User: The target is a CSD domain-containing protein from Actinomycetota: MNGNVAEFDEAKGYGTVRTDDGRDLFFHCTRIADGSRTIAVGVNVEFEVVPGHNGRWEAIDICPC

The starting antibody Fv, numbered sequentially along its heavy (HC) and light (LC) chains, is: VH: EVQLVESGGGVVQPGRSLRLSCAASGFTFSEYDMHWVRQAPGKGPEWVAVINNEGDLSHSADSVKGRFTISRDNSFNTLYLQMNSLGPEDTAVYYCARDQDDSYGEVPSEVMSFWGQGTLVTVSS VL: QSVLTQPPSVSGAPGQRVTISCTGSSSNINAFNDVHWYQQLPGRAPKLLIFDDDKRPSGVPDRFSGSKSGTSASLAITGLQTEDEAYYYCQSTDIIRSERVFGGGTKVTVL

Modelled complex:
């Protein structure tokens, strides 16, 4: 699935990706594919969507590729 | 009243396919994420798959990934499970279950708040 | 084999307290993942009993309670009654497997 990083709180270690159809999905920094635990807001990303914490759908394997 | 009615279970040989259906009534089906959960005789439940309310996001357990496909038709209030390459380990009662009540964001999420009565799938030669 | 570990059985006399443990790992029971409990009467589908670690749905008596500590959760039944004889299952989400995961179940026997 494709979208962009809409928000990222580096201190708390989580953010949101916005899908190309305009939905916001939570992600944790450990799900950034390169292992860096940081990512720039606004960068285009590919990701997978899985069931996550507390009933939300979450992004994993987040890759600016 | 909320009702979930599974159908399509039966006895099949290993390697065959089977399609389960779940007819929903008594609630707005298109507002809820839906699950399949199976329970082998004498064992606890095993989560199989989930699909979101719109039907465009889905995920399956690793034990069935690539073999089972969850889908839904919101115009017919029906949930489906396509089961391919069945083996003896897939023998179970299959339940469809409604995810969390969609009420105000302060009430349970990721819980299976309502379950059907199940349909039995037996994989035997 | 179930991902979450429960004792296979517990028993108590009417009016007593019993507890059921549910043990997982940091990937499925932690401060960020909620644990839910289901009651299954013989021949029936499971029914939601406790959600979000310690909350009761409408209609569930307050003698049922849940708690969570570390990588374990616990269901307590006080004032045990004969109708409480059933199987009880815990459930959470495993964040590494991206799956809903259940315990193997605990049979409560009322003596």
């Amino acid at each position: 699935m494709n979208g962009n990083v809409a928000e990222f709180d580096e201190a708390k270690g989580y953010g949101t990706v916005r899908t190309d159809d305009g939905r916001d999905l939570f992600f944790h920094c450990t799900r950034i594919a390169d292992g860096s635990r940081t990512i720039a807001v606004g960068v285009n990303v590919e990701f997978e969507v899985v069931p996550g914490h507390n009933g939300r759908w979450e992004a994993i394997d987040i890759c600016p590729c | 009243e909320v009702q979930l009615v599974e159908s399509g279970g039966g006895v099949v040989q290993p390697g065959r396919s089977l399609r389960l259906s779940c007819a929903a009534s008594g609630f707005t089906f298109s507002e809820y994420d839906m699950h399949w959960v199976r329970q082998a005789p004498g064992k606890g439940p095993e989560w199989v798959a989930v699909i979101n309310n719109e039907g465009d996001l889905s995920h399956s357990a690793d034990s069935v990934k690539g073999r089972f496909t969850i889908s839904r038709d919101n115009s017919f209030n029906t949930l489906y499970l396509q089961m391919n390459s069945l083996g003896p380990e897939d023998t179970a009662v299959y339940y469809c279950a409604r995810d969390q009540d969609d009420s105000y964001g302060e009430v349970p999420s990721e819980v299976m708040s309502f379950w059907g009565q199940g349909t039995l799938v037996t994989v035997s030669s | 084999q179930s991902v979450l570990t429960q004792p296979p059985s517990v028993s108590g006399a009417p009016g007593q307290r019993v507890t059921i443990s549910c043990t997982g790992s940091s990937s499925n029971i932690n401060a960020f993942n909620d644990v839910h409990w289901y009651q299954q009467l013989p021949g029936r589908a499971p029914k939601l009993l406790i959600f979000d670690d310690d909350k009761r749905p409408s209609g569930v008596p307050d003698r049922f309670s849940g708690s969570k500590s570390g990588t374990s959760a616990s269901l307590a039944i006080t004032g045990l009654q004969t109708e409480d004889e059933a199987y009880y299952y815990c459930q959470s989400t495993d964040i590494i497997r991206s799956e809903r995961v259940f315990g193997g179940g605990t049979k409560v026997t009322v003596l």

Advisor: The structures and binding outcomes here are a model's in silico predictions about the interface, not measurements.

User: What happens with HC p.Ile51Tyr, p.Asn52Leu and p.Leu57Glu?

Advisor: This design underperforms the starting sequence by a wide margin in silico. Originally, HC Asn52 rests against target Trp57, HC Ile51 grazes it, and HC Leu57 covers target Met1, Val49 and Trp57. A charged glutamate probably suits that hydrophobic patch poorly, but the design cannot be placed reliably and no mutation is isolated. The start remains the parent sequence.

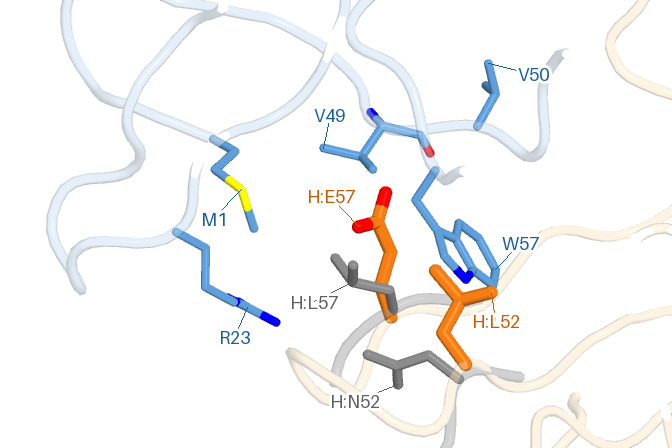
HC p.Leu57Glu and p.Asn52Leu are overlaid on the earlier pose, with old side chains gray, new ones orange, and target Met1, Arg23, Val49, Val50 and Trp57 blue. These views use one predicted model apiece and draw its polar contacts as dashes; the text counts only contacts that most of the models share.

User: How does LC p.Ile96Val fare?

Advisor: It performs about like the parent sequence in silico and is not kept. LC Ile96, in CDR-L3, only brushes target Arg31, so the shorter valine gives up little by losing that touch. Elsewhere, HC Pro108 comes against target Arg56.

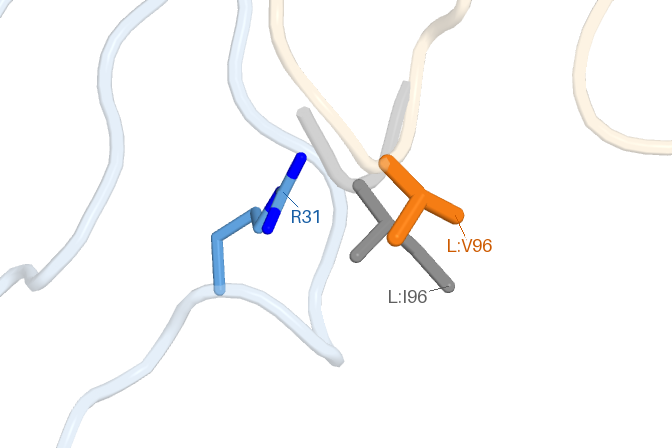
LC p.Ile96Val is shown beside target Arg31.

User: What about HC p.Leu57Ala with LC p.Ile96Leu and p.Ser98Met?

Advisor: The design is expected to be a weaker binder. Alanine removes most of the side chain covering target Met1, Val49 and Trp57, while methionine adds bulk where LC Ser98 meets target Val50. Either could matter more than the marginal LC position 96, but there is no dependable pose to check.

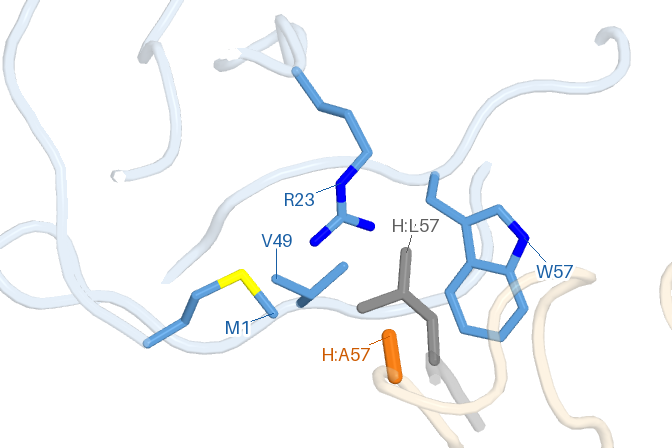
HC p.Leu57Ala appears with target Met1, Arg23, Val49 and Trp57.

User: And HC p.Glu54Tyr?

Advisor: It outperforms in silico and becomes the parent sequence. In CDR-H2, the glutamate forms a salt bridge with target Arg23, which tyrosine merely skims. HC Val50 also leaves target Pro51, but HC Glu110, LC Asn33 and LC Asp34 gain hydrogen bonds with the target's loop residue Asn54. The benefit may therefore be indirect, arising from a better fit around that loop.

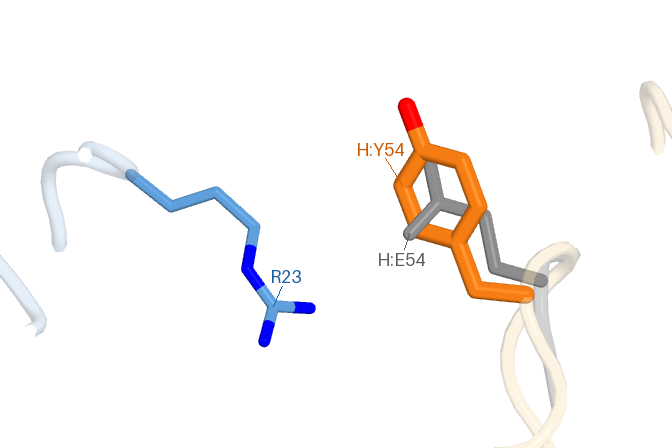
HC p.Glu54Tyr is drawn next to target Arg23.

User: What comes of HC p.Asp33Val, p.His59Met and p.Asp102Ser?

Advisor: Together they underperform in silico. Valine cannot make the hydrogen bond from HC Asp33 to target Trp57, and where HC His59 touches target Val50, Pro51 and Trp57, methionine keeps only Val50. HC position 102 stays out of contact. The antibody shifts, and HC Glu110 loses target Asn54. New contacts, including a salt bridge from HC Glu106 to target Arg23, apparently fail to compensate.

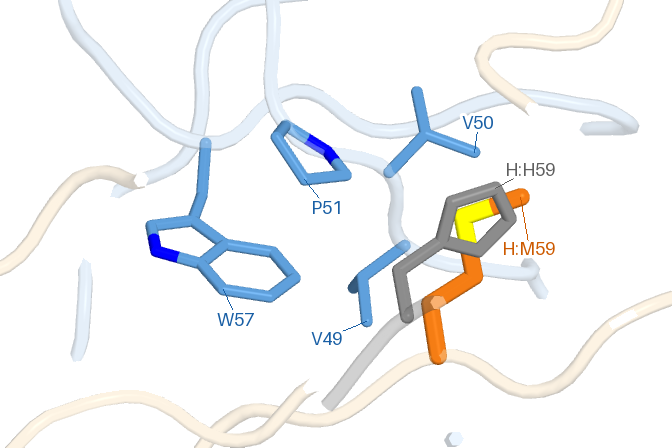
HC p.His59Met is shown with target Val49, Val50, Pro51 and Trp57.

User: How about HC p.Leu57Asp with LC p.Phe32Met?

Advisor: A much weaker binder is expected, with no reliable pose. LC Phe32 only grazes target His53 and Asn54, whereas HC Leu57 lies against target Val49 and Trp57. Burying a carboxylate there would cost it its surrounding water, making aspartate the likelier cause.

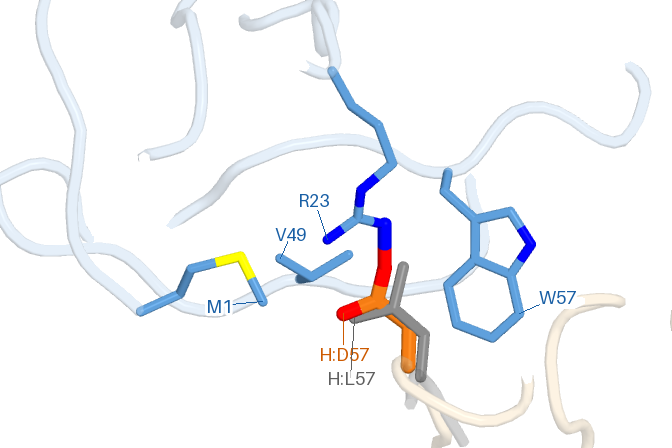
HC p.Leu57Asp appears among target Met1, Arg23, Val49 and Trp57.

User: What does HC p.Asn52Pro do?

Advisor: It underperforms severely in silico. The asparagine sits against target Trp57, and the proline design has no trustworthy placement. Proline restricts the backbone and lacks an amide hydrogen, so it may distort CDR-H2 as well as remove that contact.

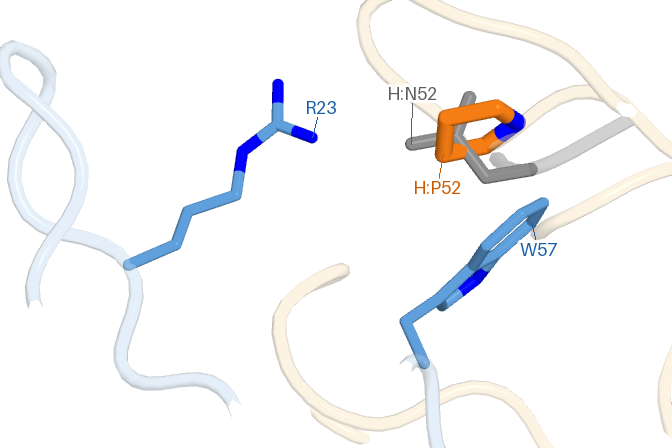
HC p.Asn52Pro is drawn with target Arg23 and Trp57.

User: And HC p.Asp102Gly?

Advisor: Predicted binding is essentially unchanged, so the parent sequence stays. Neither residue at this CDR-H3 position makes lasting contact with the target, which probably explains why the charge is dispensable.

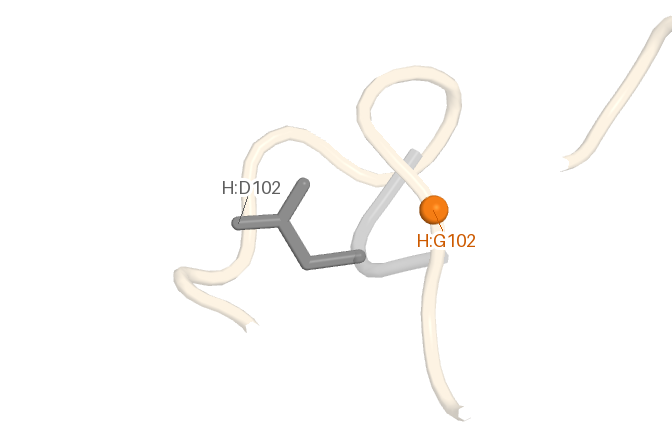
HC p.Asp102Gly is shown with the old binder overlaid on the new pose and no target residue close enough to draw.

User: What about HC p.Asp102Tyr with LC p.Phe32Ile?

Advisor: This design is roughly level in silico and is not carried forward. HC Tyr102 stays off the target. In CDR-L1, isoleucine turns the phenylalanine's glancing touches into firmer contact with target His53 and a backbone hydrogen bond to target Asn54. HC Leu57 gains target Met1, but HC Glu110 stops leaning on target Asn54, so the changes may cancel.

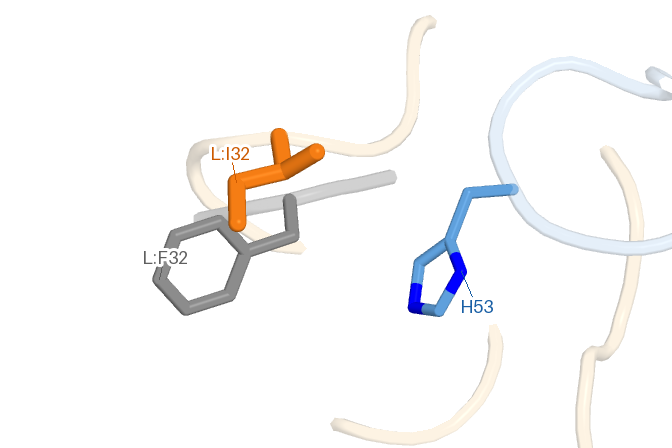
LC p.Phe32Ile appears beside target His53.

User: How do HC p.Asp101Gly and LC p.Arg100Phe fare?

Advisor: The pair is expected to give a stronger binder, and both enter the parent sequence. LC Arg100 touches target Gly55 and hydrogen-bonds to its backbone. Phenylalanine gives up that bond but lies against both target Pro51 and Gly55, a surface that plausibly suits a flat, nonpolar ring. HC position 101 makes no lasting contact either way, yet glycine could alter CDR-H3, so the credit cannot be divided.

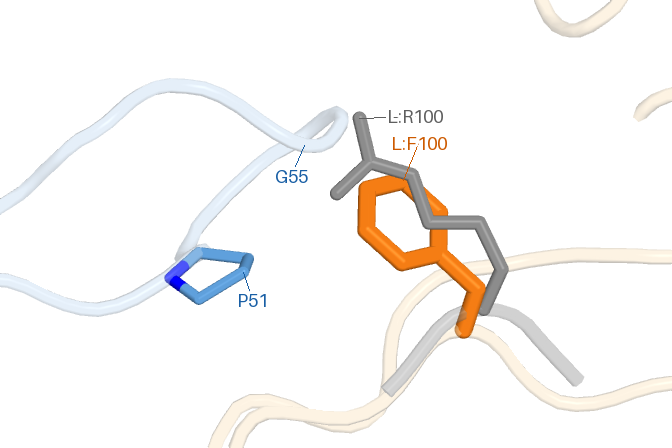
LC p.Arg100Phe is shown with target Pro51 and Gly55.

User: What happens with LC p.Ile95Val, p.Ser98Pro and p.Phe100Ile?

Advisor: In silico, the design underperforms heavily. LC Val95 preserves the backbone hydrogen bond to target Arg31 and the contacts with target Gly52 and His53, and LC Pro98 still meets target Val50. The visible loss is at LC position 100, where isoleucine no longer holds target Pro51 and Gly55. Proline might also strain CDR-L3, though the contacts do not show this.

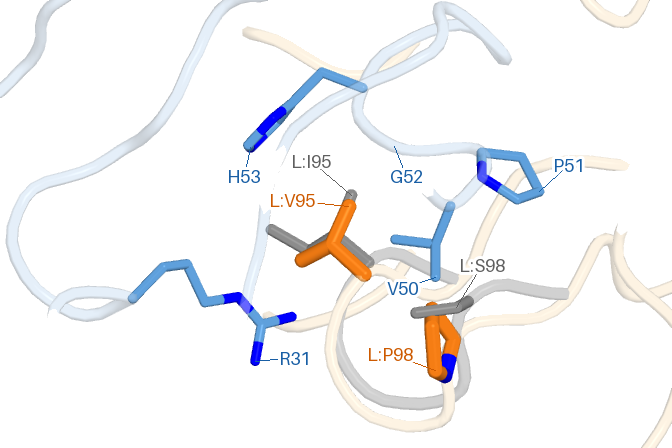
LC p.Ile95Val and p.Ser98Pro are drawn with target Arg31, Val50, Pro51, Gly52 and His53.

User: And LC p.Phe100Ile paired with HC p.Ser58Asn?

Advisor: That is expected to be a weaker binder. HC position 58 skims target Trp57 with either side chain, while LC Ile100 again loses target Pro51 and Gly55. This suggests that a branched aliphatic group cannot replace the ring, although the mutation is not tested alone.

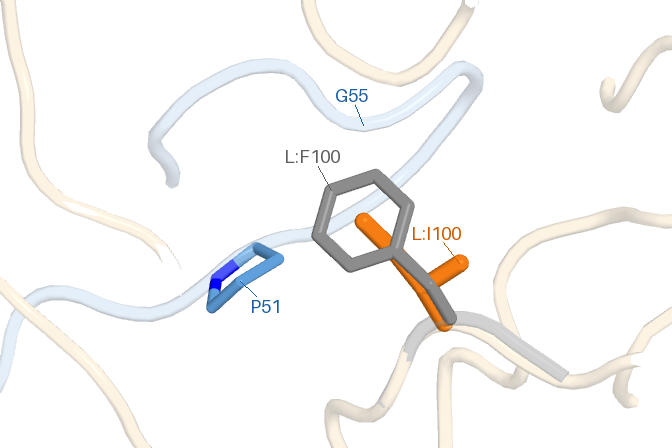
LC p.Phe100Ile appears with target Pro51 and Gly55.

User: What does HC p.Asp33Tyr do?

Advisor: It greatly underperforms the parent sequence in silico. In CDR-H1, tyrosine still hydrogen-bonds to target Trp57 and also presses against it, while HC Leu57 gains target Arg23. However, HC Asn52 loses target Trp57. The larger ring may crowd out its neighbor, but the contacts hardly explain so large a drop.

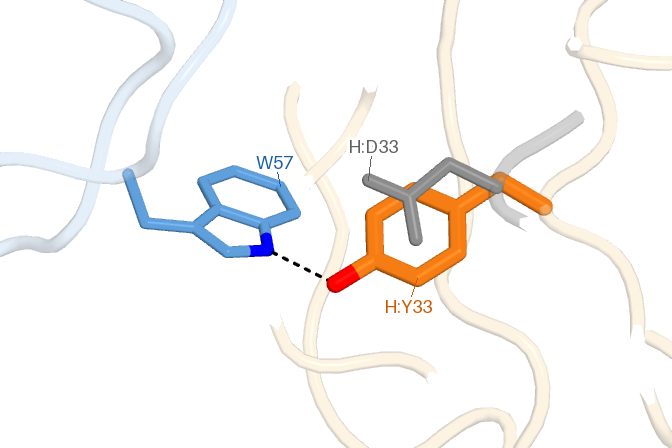
HC p.Asp33Tyr is shown beside target Trp57.

User: How about HC p.Asp56Gln with LC p.Ser98Thr?

Advisor: Expect a far weaker binder, according to the prediction. HC Asp56 forms a salt bridge with target Arg23 despite lying near the like-charged target Asp21. Neutral glutamine only brushes these residues and target Met1, while LC Thr98 retains the serine's contact with target Val50. The salt bridge probably outweighs the repulsion, though threonine may contribute to the loss.

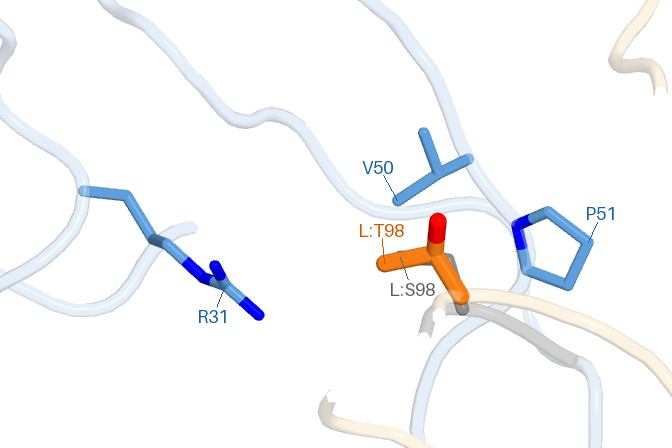
LC p.Ser98Thr is drawn with target Arg31, Val50 and Pro51.

User: What comes of HC p.Val50Pro, p.Ser58Leu and p.Gly105Arg?

Advisor: They underperform sharply in silico, and the design's placement is uncertain. In the parent sequence, HC Val50 rests on target Trp57, HC Ser58 grazes it, and HC Gly105 has no stable contact. Proline could disturb the backbone at the base of CDR-H2, but any of these mutations might be responsible.

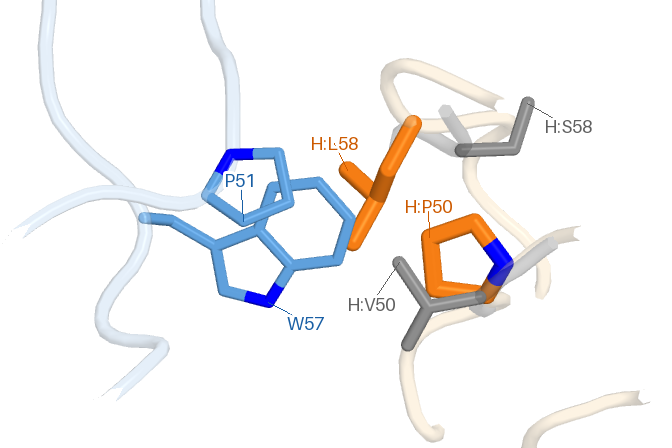
HC p.Val50Pro and p.Ser58Leu are overlaid on the earlier pose near target Pro51 and Trp57.

User: And LC p.Asp34Gly with p.Thr93Arg?

Advisor: This design is expected to be a much weaker binder. Glycine loses the contact and backbone hydrogen bond that LC Asp34 makes with target Asn54. LC Thr93 hydrogen-bonds to the backbone of target Gly55, whereas arginine bonds to that of target Pro51 and touches target Gly52. The antibody shifts, gaining a salt bridge from HC Lys65 to target Glu48 but losing the bond from LC Asn33 to target Asn54. The long arginine may fit poorly here, though its effect is not separated from the glycine's.

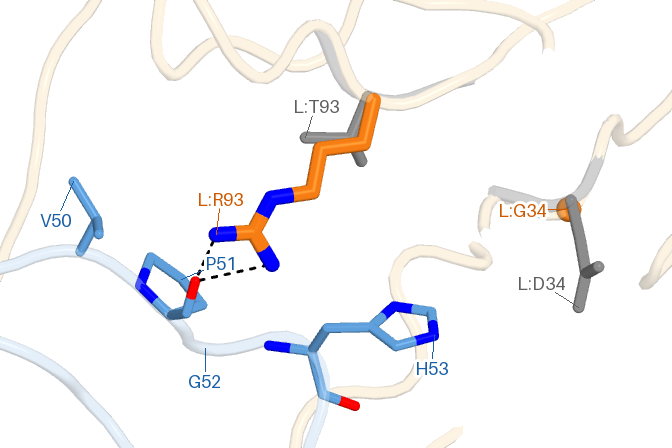
LC p.Thr93Arg and p.Asp34Gly appear with target Val50, Pro51, Gly52 and His53, with the old binder overlaid on the new pose.

User: How does HC p.Pro108Arg fare?

Advisor: It underperforms in silico. The proline has no persistent contact, while arginine lightly touches target Asn54 and Gly55, and HC Ser109 gains a backbone hydrogen bond with that glycine. These gains do not explain the result; proline may help to shape CDR-H3.

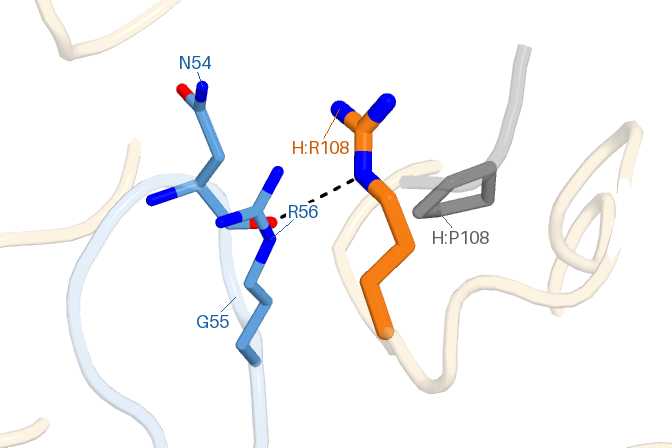
HC p.Pro108Arg is shown near target Asn54, Gly55 and Arg56, with the old binder overlaid on the new pose.

User: What about HC p.Leu57Phe, p.Asp102Gly and p.Glu106Pro?

Advisor: This design outperforms by a large margin in silico, and all three mutations are kept. HC Phe57 retains the leucine's contacts with target Met1, Val49 and Trp57 and extends to target Arg23 and Leu25. Fuller coverage of this largely hydrophobic strand surface is a plausible cause. HC positions 102 and 106 stay out of contact, and HC p.Asp102Gly alone is neutral in an earlier parent sequence, but the proline could contribute by stiffening CDR-H3.

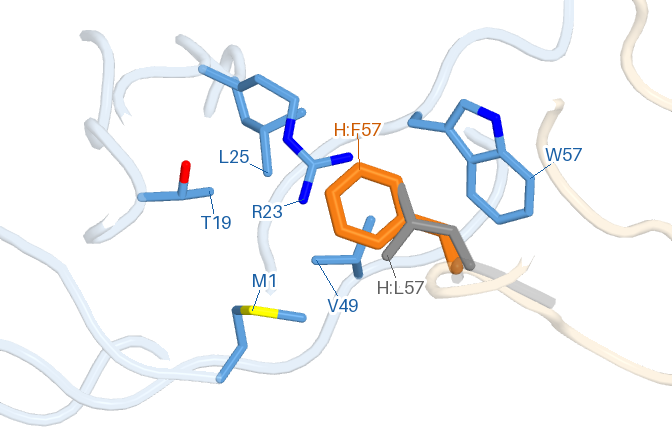
HC p.Leu57Phe is drawn with target Met1, Thr19, Arg23, Leu25, Val49 and Trp57.

User: Which design is best overall?

Advisor: It carries HC p.Glu54Tyr, p.Leu57Phe, p.Asp101Gly, p.Asp102Gly and p.Glu106Pro, plus LC p.Arg100Phe. It is expected to be a far stronger binder than the start, and its interface is modelled with confidence.

Its sequence is: VH: EVQLVESGGGVVQPGRSLRLSCAASGFTFSEYDMHWVRQAPGKGPEWVAVINNYGDFSHSADSVKGRFTISRDNSFNTLYLQMNSLGPEDTAVYYCARDQGGSYGPVPSEVMSFWGQGTLVTVSS VL: QSVLTQPPSVSGAPGQRVTISCTGSSSNINAFNDVHWYQQLPGRAPKLLIFDDDKRPSGVPDRFSGSKSGTSASLAITGLQTEDEAYYYCQSTDIIRSEFVFGGGTKVTVL

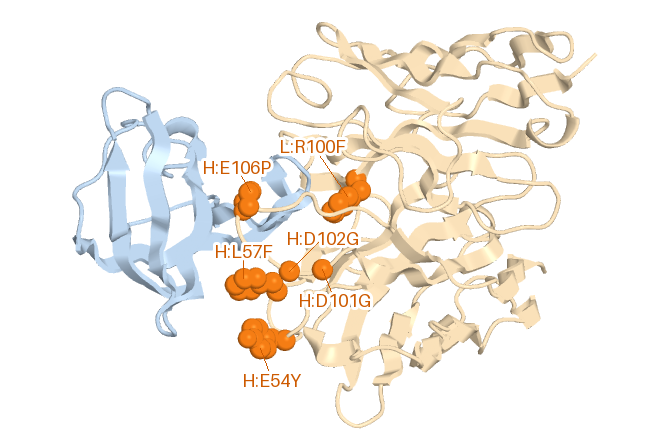
The whole final complex shows the target in pale blue and the binder in pale orange, with side chains that differ from the start as orange spheres.

User: What does this target want from a binder?

Advisor: The predictions favor broad nonpolar coverage of the strands around target Trp57. The best design places phenylalanine at HC position 57, with compact HC Asp33, Val50 and Asn52 around the tryptophan and acidic HC Asp56 paired with target Arg23.

Along target Val50 to Gly55, they favor a close fit with backbone hydrogen bonding. The ring of LC Phe100 and the small LC Thr93 cover target Pro51 and Gly55, flanked by HC His59, LC Ile95 and LC Ser98, while HC Glu110, LC Asn33 and LC Asp34 bond to target Asn54. HC position 102 and LC position 96 appear more tolerant.

They disfavor tyrosine at HC position 33, proline at HC position 52 and arginine at HC position 108. On the less certain evidence of combined mutations, they also disfavor an acidic or tiny residue at HC position 57, loss of the charge at HC position 56, a long side chain at LC position 93 and isoleucine in place of LC Phe100.